Mutating a helical minibinder against a DUF3572 protein

The starting design was an 80-residue minibinder that laid its first and third helices against a mostly helical target, a DUF3572 domain-containing protein from Pseudorhodoplanes sp.

Target: MLLGDLIARFDDAAVATETLMSLQDIALTNQVREAAARQDLTPGELASMAVRMFADTASDEEWVTAIGQMARTPEPGLELLRRSLIWMLAPHPAGCA

Starting binder: SKALQQFMLDNLKQFLELMKDDPEARRITREAIAELKALIAADDAGELDEEEVAEGEYKHMLRLTEVIYIYVRIRRAKQQ

The two are predicted to dock like this:
């Protein structure tokens, strides 16, 4: 599955839900559920939003890293979703300094 | 690596098909495809060392990000 397909298909919350259910990261999944509840969204709706925000706003550096990881996995959709969620749920970047 | 080279080429070709209504976007994407094919051909011919291949791959990853960004903007404009 190619990037254009992934970006377009993750607009569909049902697709995002199915992909999220395949994610085997308990800590990230719990963060998603908590954040979704705070925003009165389903976990799938939050996941769809995360991919859209990553596609719209991620820097060249974030995309280069994502491209490299997606090229090395049989499931690029899971990698895109995982990276998008981490990026969206991360604290403000200035906090790293 | 050959997996990364092929991944980038396949994605650039898909974006070209997805941006049929934007001649400038298509021009940028076609140039990226042609140059990546040249990198792949040079690597296949044994003309590049490991550092040259890595540098070329990084350059083309950046070009792929440019194409992704163009596609996202075009797609978002059509949804409005």
């Amino acid at each position: 599955m190619l990037l254009g397909d992934l970006i377009a298909r993750f607009d569909d919350a049902a697709v995002a839900t199915e992909t999220l259910m395949s994610l085997q990261d308990i800590a990230l999944t719990n963060q998603v559920r908590e954040a979704a509840a705070r925003q009165d969204l389903t976990p799938g709706e939050l996941a769809s939003m995360a991919v859209r925000m990553f596609a719209d706003t991620a820097s060249d550096e974030e995309w280069v890293t994502a491209i490299g990881q997606m090229a090395r996995t049989p499931e690029p959709g899971l990698e895109l979703l995982r990276r998008s969620l981490i990026w969206m749920l991360a604290p403000h970047p200035a906090g790293c300094a | 690596s050959k997996a990364l080279q092929q991944f980038m080429l396949d994605n650039l070709k898909q974006f070209l098909e997805l941006m049929k209504d934007d001649p400038e976007a298509r021009r940028i994407t076609r140039e990226a495809i042609a140059e990546l094919k040249a990198l792949i051909a040079a690597d296949d011919a044994g003309e590049l060392d490991e550092e040259e291949v890595a540098e070329g791959e990084y350059k083309h990853m950046l070009r792929l990000t440019e194409v992704i960004y163009i596609y996202v903007r075009i797609r978002r404009a059509k949804q409005q």

Binder helix 1 lay across target L2 to D5 and reached M70 and A71. Helix 3 ran along target W63, V64 and I67, ending near the acidic D56 and D11. All structures and binding outcomes here came from prediction, not experiment. Each trial mutated the parent, the best design up to that point.

Trial 1. D10H, Q14T and M61A changed two residues resting on target L2, of which Q14 also hydrogen-bonded to target G4 and D5, and a methionine covering target V64 and I67. With these mutations, predicted engagement was severely impaired. No reliable pose emerged; shortening Q14 and M61 may have removed both polar and hydrophobic support.

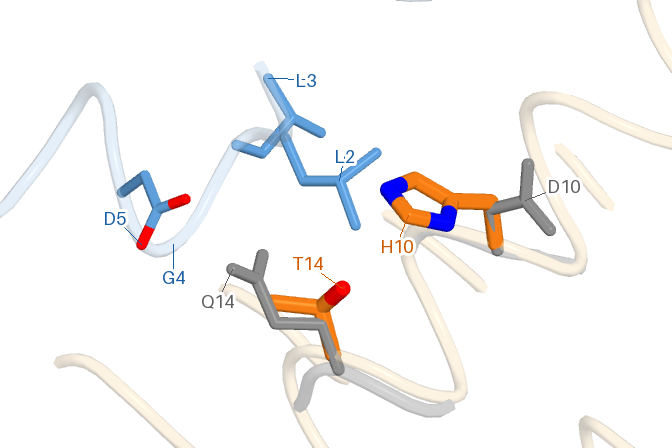
Q14T and D10H on the parent's pose near target L2 to D5, with old side chains gray, new ones orange and target residues blue. Throughout, dashed lines are the polar contacts of just the one model drawn; the text follows the consensus of the predictions, so the two can differ.

Trial 2. M8F, Y58L and Y69F replaced residues that respectively grazed target I67, packed against V64 and grazed D56. The set was a large downgrade to predicted binding. The pose shifted, taking binder L58 to target W63 and I67, F69 to R52, and F7 away from target L3 and I67. No single mutation could be blamed.

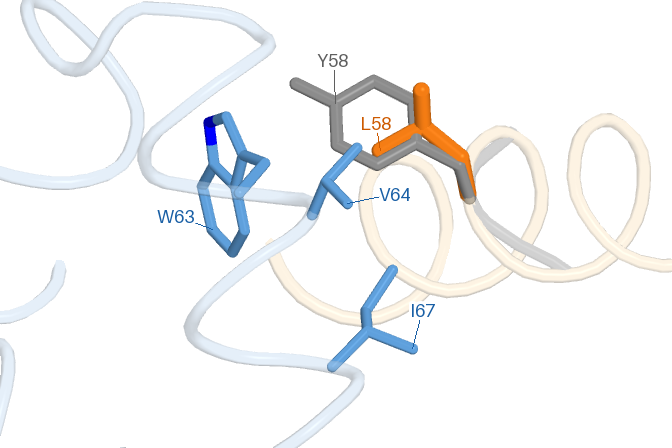
Y58L near target W63, V64 and I67, with the parent laid onto the new pose.

Trial 3. Q14L, L64V and Y69E altered the hydrogen-bonding glutamine, a leucine against target I67 and the tyrosine near target D56. The modelled complex was far weaker than the parent's. The binder docked differently, with L14 and V64 disengaged and E69 beside target L2 and P76. A glutamate may have been unwelcome at the original acidic site.

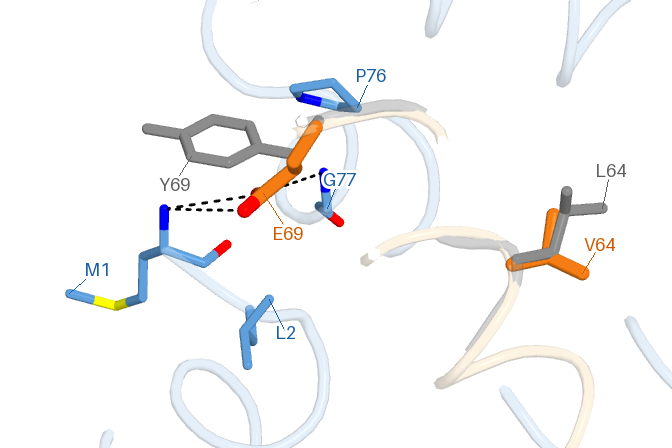
Y69E and L64V near target M1, L2, P76 and G77, with the parent laid onto the new pose.

Trial 4. L64A, R75K and R76L changed the leucine on target I67 and the arginines paired with target D11 and D56, respectively. Together they were predicted to disfavor complex formation strongly. The pose became uncertain, plausibly because hydrophobic bulk and a positive charge went at once.

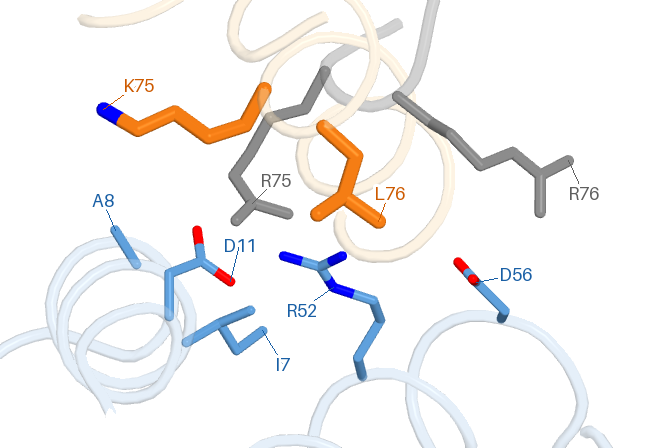
R75K and R76L near target I7, A8, D11, R52 and D56.

Trial 5. R75Y alone replaced the arginine that lay on target I7 and A8 and formed a salt bridge with D11. Predicted engagement was essentially preserved. The tyrosine made no lasting contact, but binder R76 switched from target D56 to D11, perhaps compensating. The parent was kept.

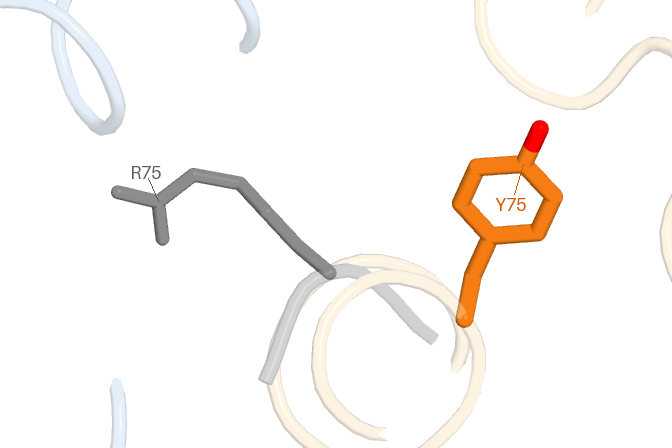
R75Y, with the parent laid onto the new pose and no target residue close enough to draw.

Trial 6. R76Y replaced the neighboring arginine, the partner of target D56. This was a major downgrade in predicted binding. The tyrosine settled against target D11, G44 and E45, and the pose shifted, pulling binder F7 off target I67 and A71. The arginine probably helped hold the helices in register.

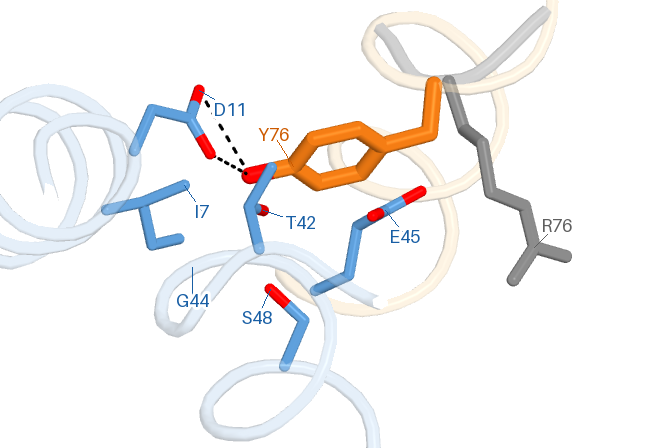
R76Y near target I7, D11, G44 and E45, with the parent laid onto the new pose.

Trial 7. Y71F removed the hydroxyl from a ring that only brushed target G4, I7 and A8. The complex was predicted to be tighter, and this variant became the parent. The phenylalanine packed against target G4 and I7, while binder Y69 gained a hydrogen bond to the target D60 backbone. Without a polar tip to accommodate, the ring probably sat better on this nonpolar patch.

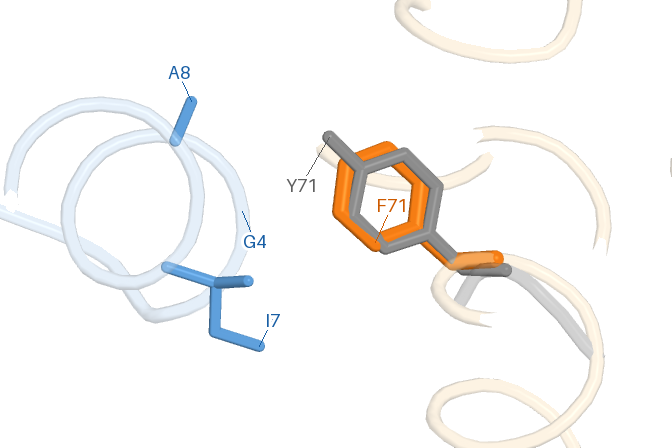
Y71F beside target G4, I7 and A8.

Trial 8. L4Y, Q14L and L18F changed helix 1 residues touching, respectively, target A71, the stretch from L2 to D5, and G4. In the prediction, they strongly disfavored complex formation. No dependable pose remained. Leucine could not supply glutamine's hydrogen bonds, and the rings may have crowded the target's small residues.

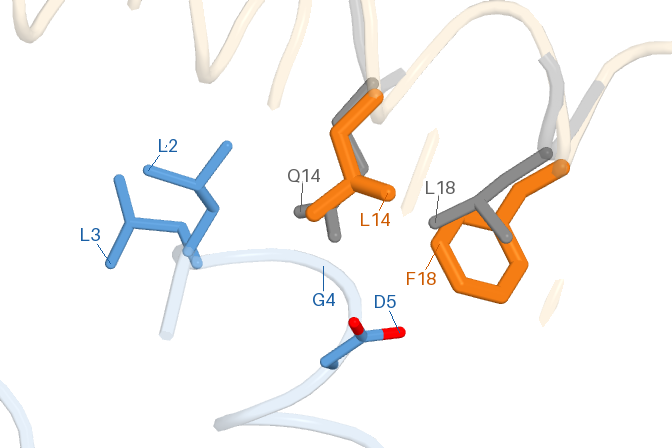
Q14L and L18F on the parent's pose near target L2 to D5.

Trial 9. D44N and V53K, both away from the interface, accompanied R75Y, which replaced the arginine on target A8 and D11. Predicted engagement fell sharply. Binder Y75 only skimmed target D11, and helix 1 lost some packing on target L2 and G4. Since R75Y alone had been tolerated in the earlier parent, the contacts did not readily explain so large a drop.

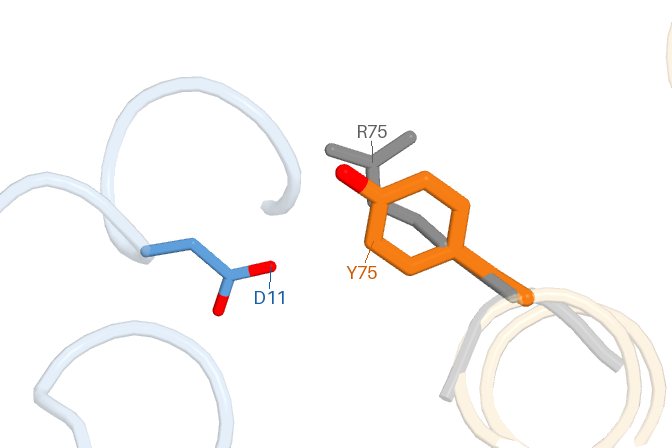
R75Y near target D11, with the parent laid onto the new pose.

Trial 10. M61R put a charge in place of the methionine on target V64 and I67. It amounted to a severe downgrade in predicted binding. No trustworthy pose was found, probably because burying arginine against these hydrocarbon side chains was costly.

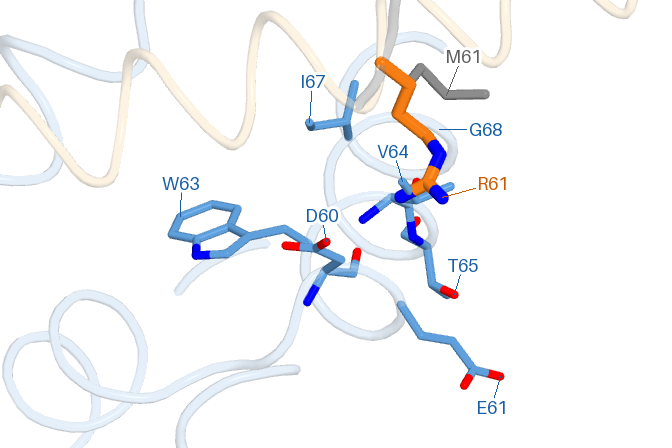
M61R on the parent's pose near target D60, W63, V64 and I67.

Trial 11. A3L, E47L and Y69K changed an alanine grazing target A71, a loop residue outside the interface, and a tyrosine that packed against target W63 and hydrogen-bonded to A58 and D60. The modelled complex was tighter than the parent's, and all three were carried forward. Binder K69 kept the bond to the target A58 backbone and formed a salt bridge with D60, while the new leucines added no real contact. Charge pairing was a plausible explanation, although K69 was not tested alone.

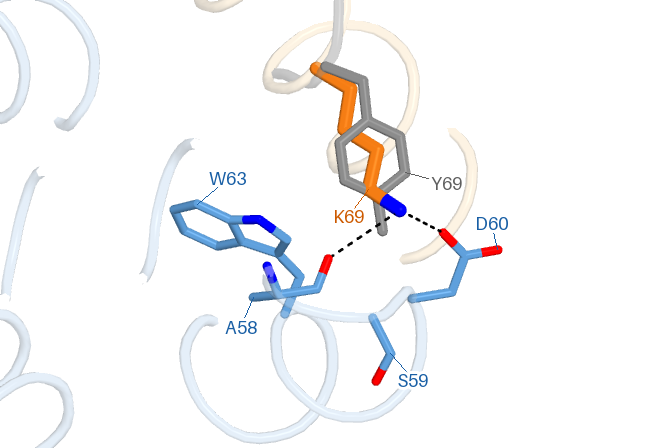
Y69K beside target A58, S59, D60 and W63.

Trial 12. D10Y, N11Y and F71W enlarged residues that touched, respectively, target L2, L2 and L3, and G4 and I7. They were predicted to disfavor the complex heavily. Binder Y10 disengaged, Y11 lacked asparagine's hydrogen bond to the target L3 backbone, and W71 lost target I7. Binder Q14 also lost its bonds to the target backbone, suggesting that the bulk displaced helix 1.

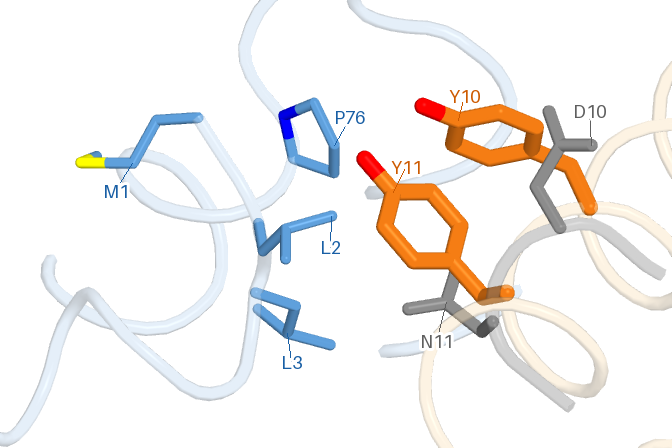
N11Y and D10Y near target M1, L2, L3 and P76.

Trial 13. T65V, K69R and R75Y changed the threonine on target D60 and W63 and the basic residues paired with target D60 and D11. Engagement was predicted to stay about level, and the parent was retained. Binder V65 still touched target W63, R69 reproduced the lysine's interactions, and Y75 packed against target A8 and hydrogen-bonded to D11. Each seemed to preserve enough of its predecessor's role.

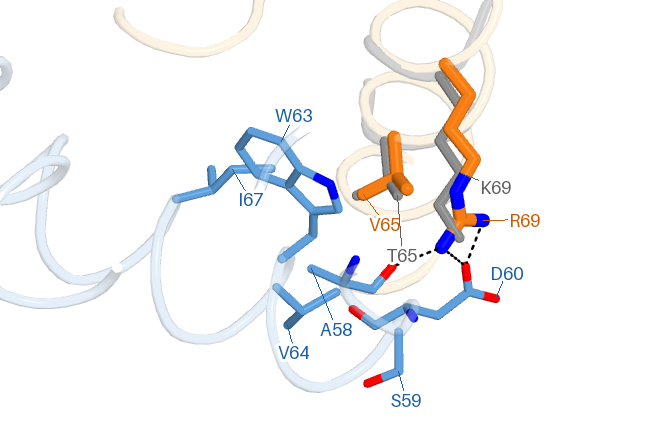
K69R and T65V near target A58, D60, W63 and V64.

Trial 14. D10M, M61Y and F71T replaced residues on, respectively, target L2, V64 and I67, and G4 and I7. This was a large predicted downgrade. The pose shifted; binder M10 kept target L2, but Y61 lost I67 and T71 lost G4. A rigid ring at 61 and a short side chain at 71 may both have fitted poorly.

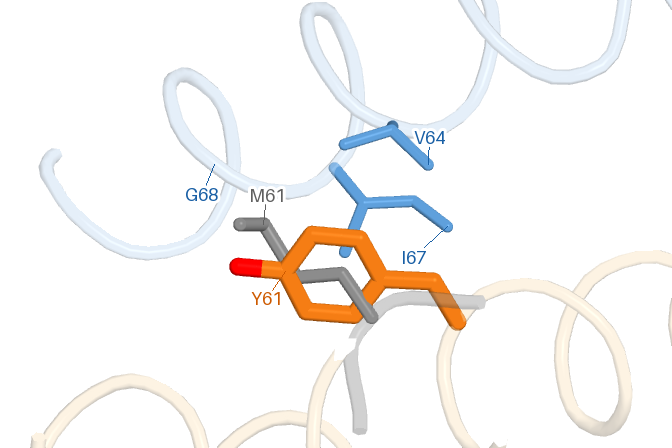
M61Y beside target V64, I67 and G68.

Trial 15. R75N shortened the residue that hydrogen-bonded to the target A8 backbone and paired with D11. The complex was predicted to be less tight than the parent's. Asparagine scarcely reached either partner. Given that tyrosine could be tolerated here, size may have mattered as well as charge.

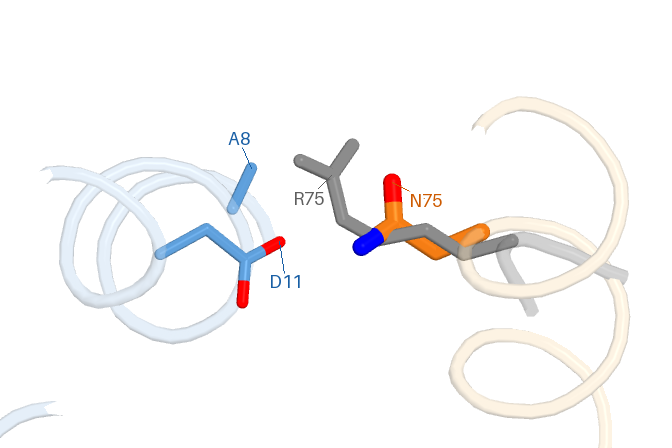
R75N near target A8 and D11.

Trial 16. Y58R, L64W and Q79I replaced residues touching, respectively, target E61 and V64, I67, and D11. They were predicted to disfavor binding strongly. Binder R58 disengaged and I79 could not hydrogen-bond to target D11. Although W64 reached target L3 as well as I67, binder L62, T65 and K69 lost contacts, suggesting that helix 3 had been pushed away.

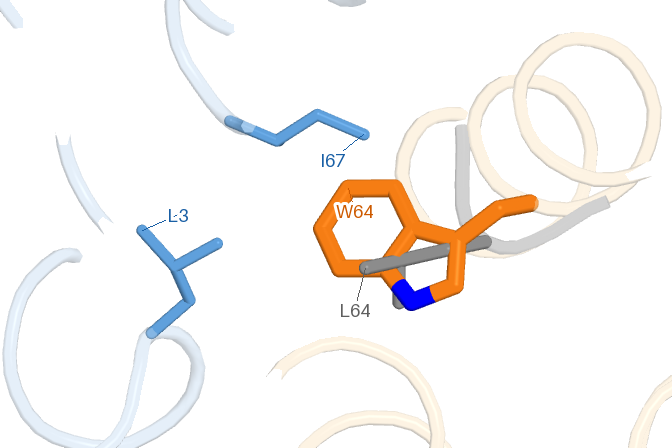
L64W against target L3 and I67.

Trial 17. F7W, F15W and L64R changed the phenylalanine on target I67, M70, A71 and P76, the one on target L3 and G4, and the leucine on target I67. Predicted engagement was badly impaired. No convincing pose formed, perhaps because larger rings and a buried charge disrupted the hydrophobic center.

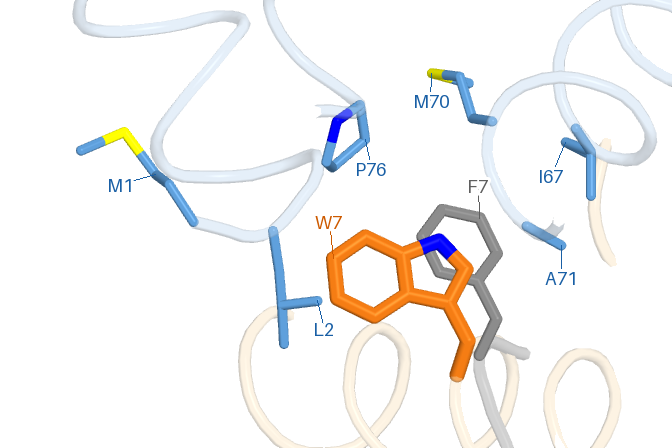
F7W on the parent's pose near target L2, I67, M70, A71 and P76.

Trial 18. N11Y alone replaced the asparagine that packed against target L2 and L3 and hydrogen-bonded to the L3 backbone. It was a steep downgrade for predicted binding. The ring touched target L3 and P76, but the backbone bond vanished, as did binder Q14's bonds to target D5. A compact polar residue apparently seated this part of helix 1.

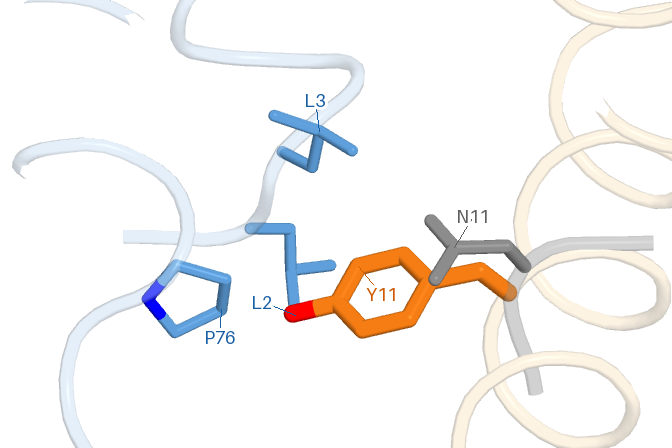
N11Y near target L2, L3 and P76.

Trial 19. R75D reversed the charge of the residue paired with target D11. The modelled complex was weaker than the parent's. The two aspartates sat close together and probably repelled each other, while binder V72 and R76 lost packing against target D56.

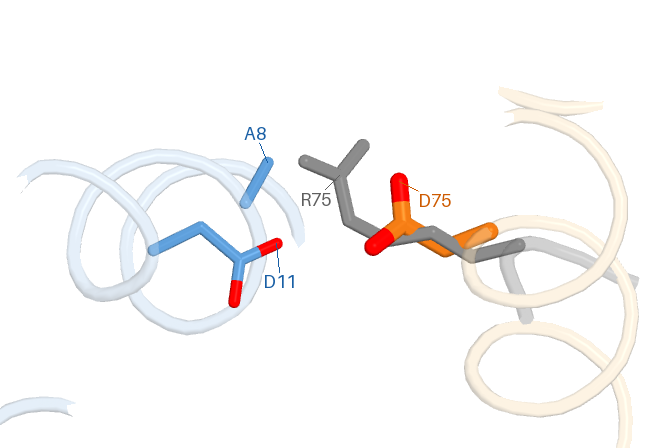
R75D near target A8 and D11.

The best design came from trial 11 and carried A3L, E47L, Y69K and Y71F. It had a confidently modelled interface and was predicted to bind far better than the starting design.

Final binder: SKLLQQFMLDNLKQFLELMKDDPEARRITREAIAELKALIAADDAGLLDEEEVAEGEYKHMLRLTEVIKIFVRIRRAKQQ

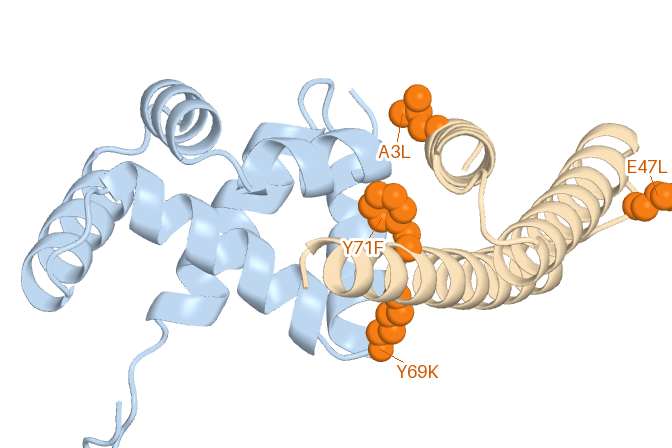
The final complex, with the target pale blue, the binder pale orange and side chains that differ from the start as orange spheres.

The predictions favored a closely fitted hydrophobic center: binder F7, F15, M61, L64 and I68 against target L3, W63, V64, I67 and M70, with F71 rather than tyrosine on target G4 and I7. On helix 1, they favored polar N11 and Q14 for bonding to the target backbone from L3 to D5, though only N11 was tested alone. On helix 3, they favored lysine or arginine at 69 for target D60, arginine at 76 for D56 and D11, and a long side chain at 75, where tyrosine could sometimes stand in for arginine. The clearest things to avoid were arginine at 61, tyrosine at 11 or 76, and short or acidic residues at 75. Enlarging central residues also fared poorly, though most of that evidence came from combined mutations.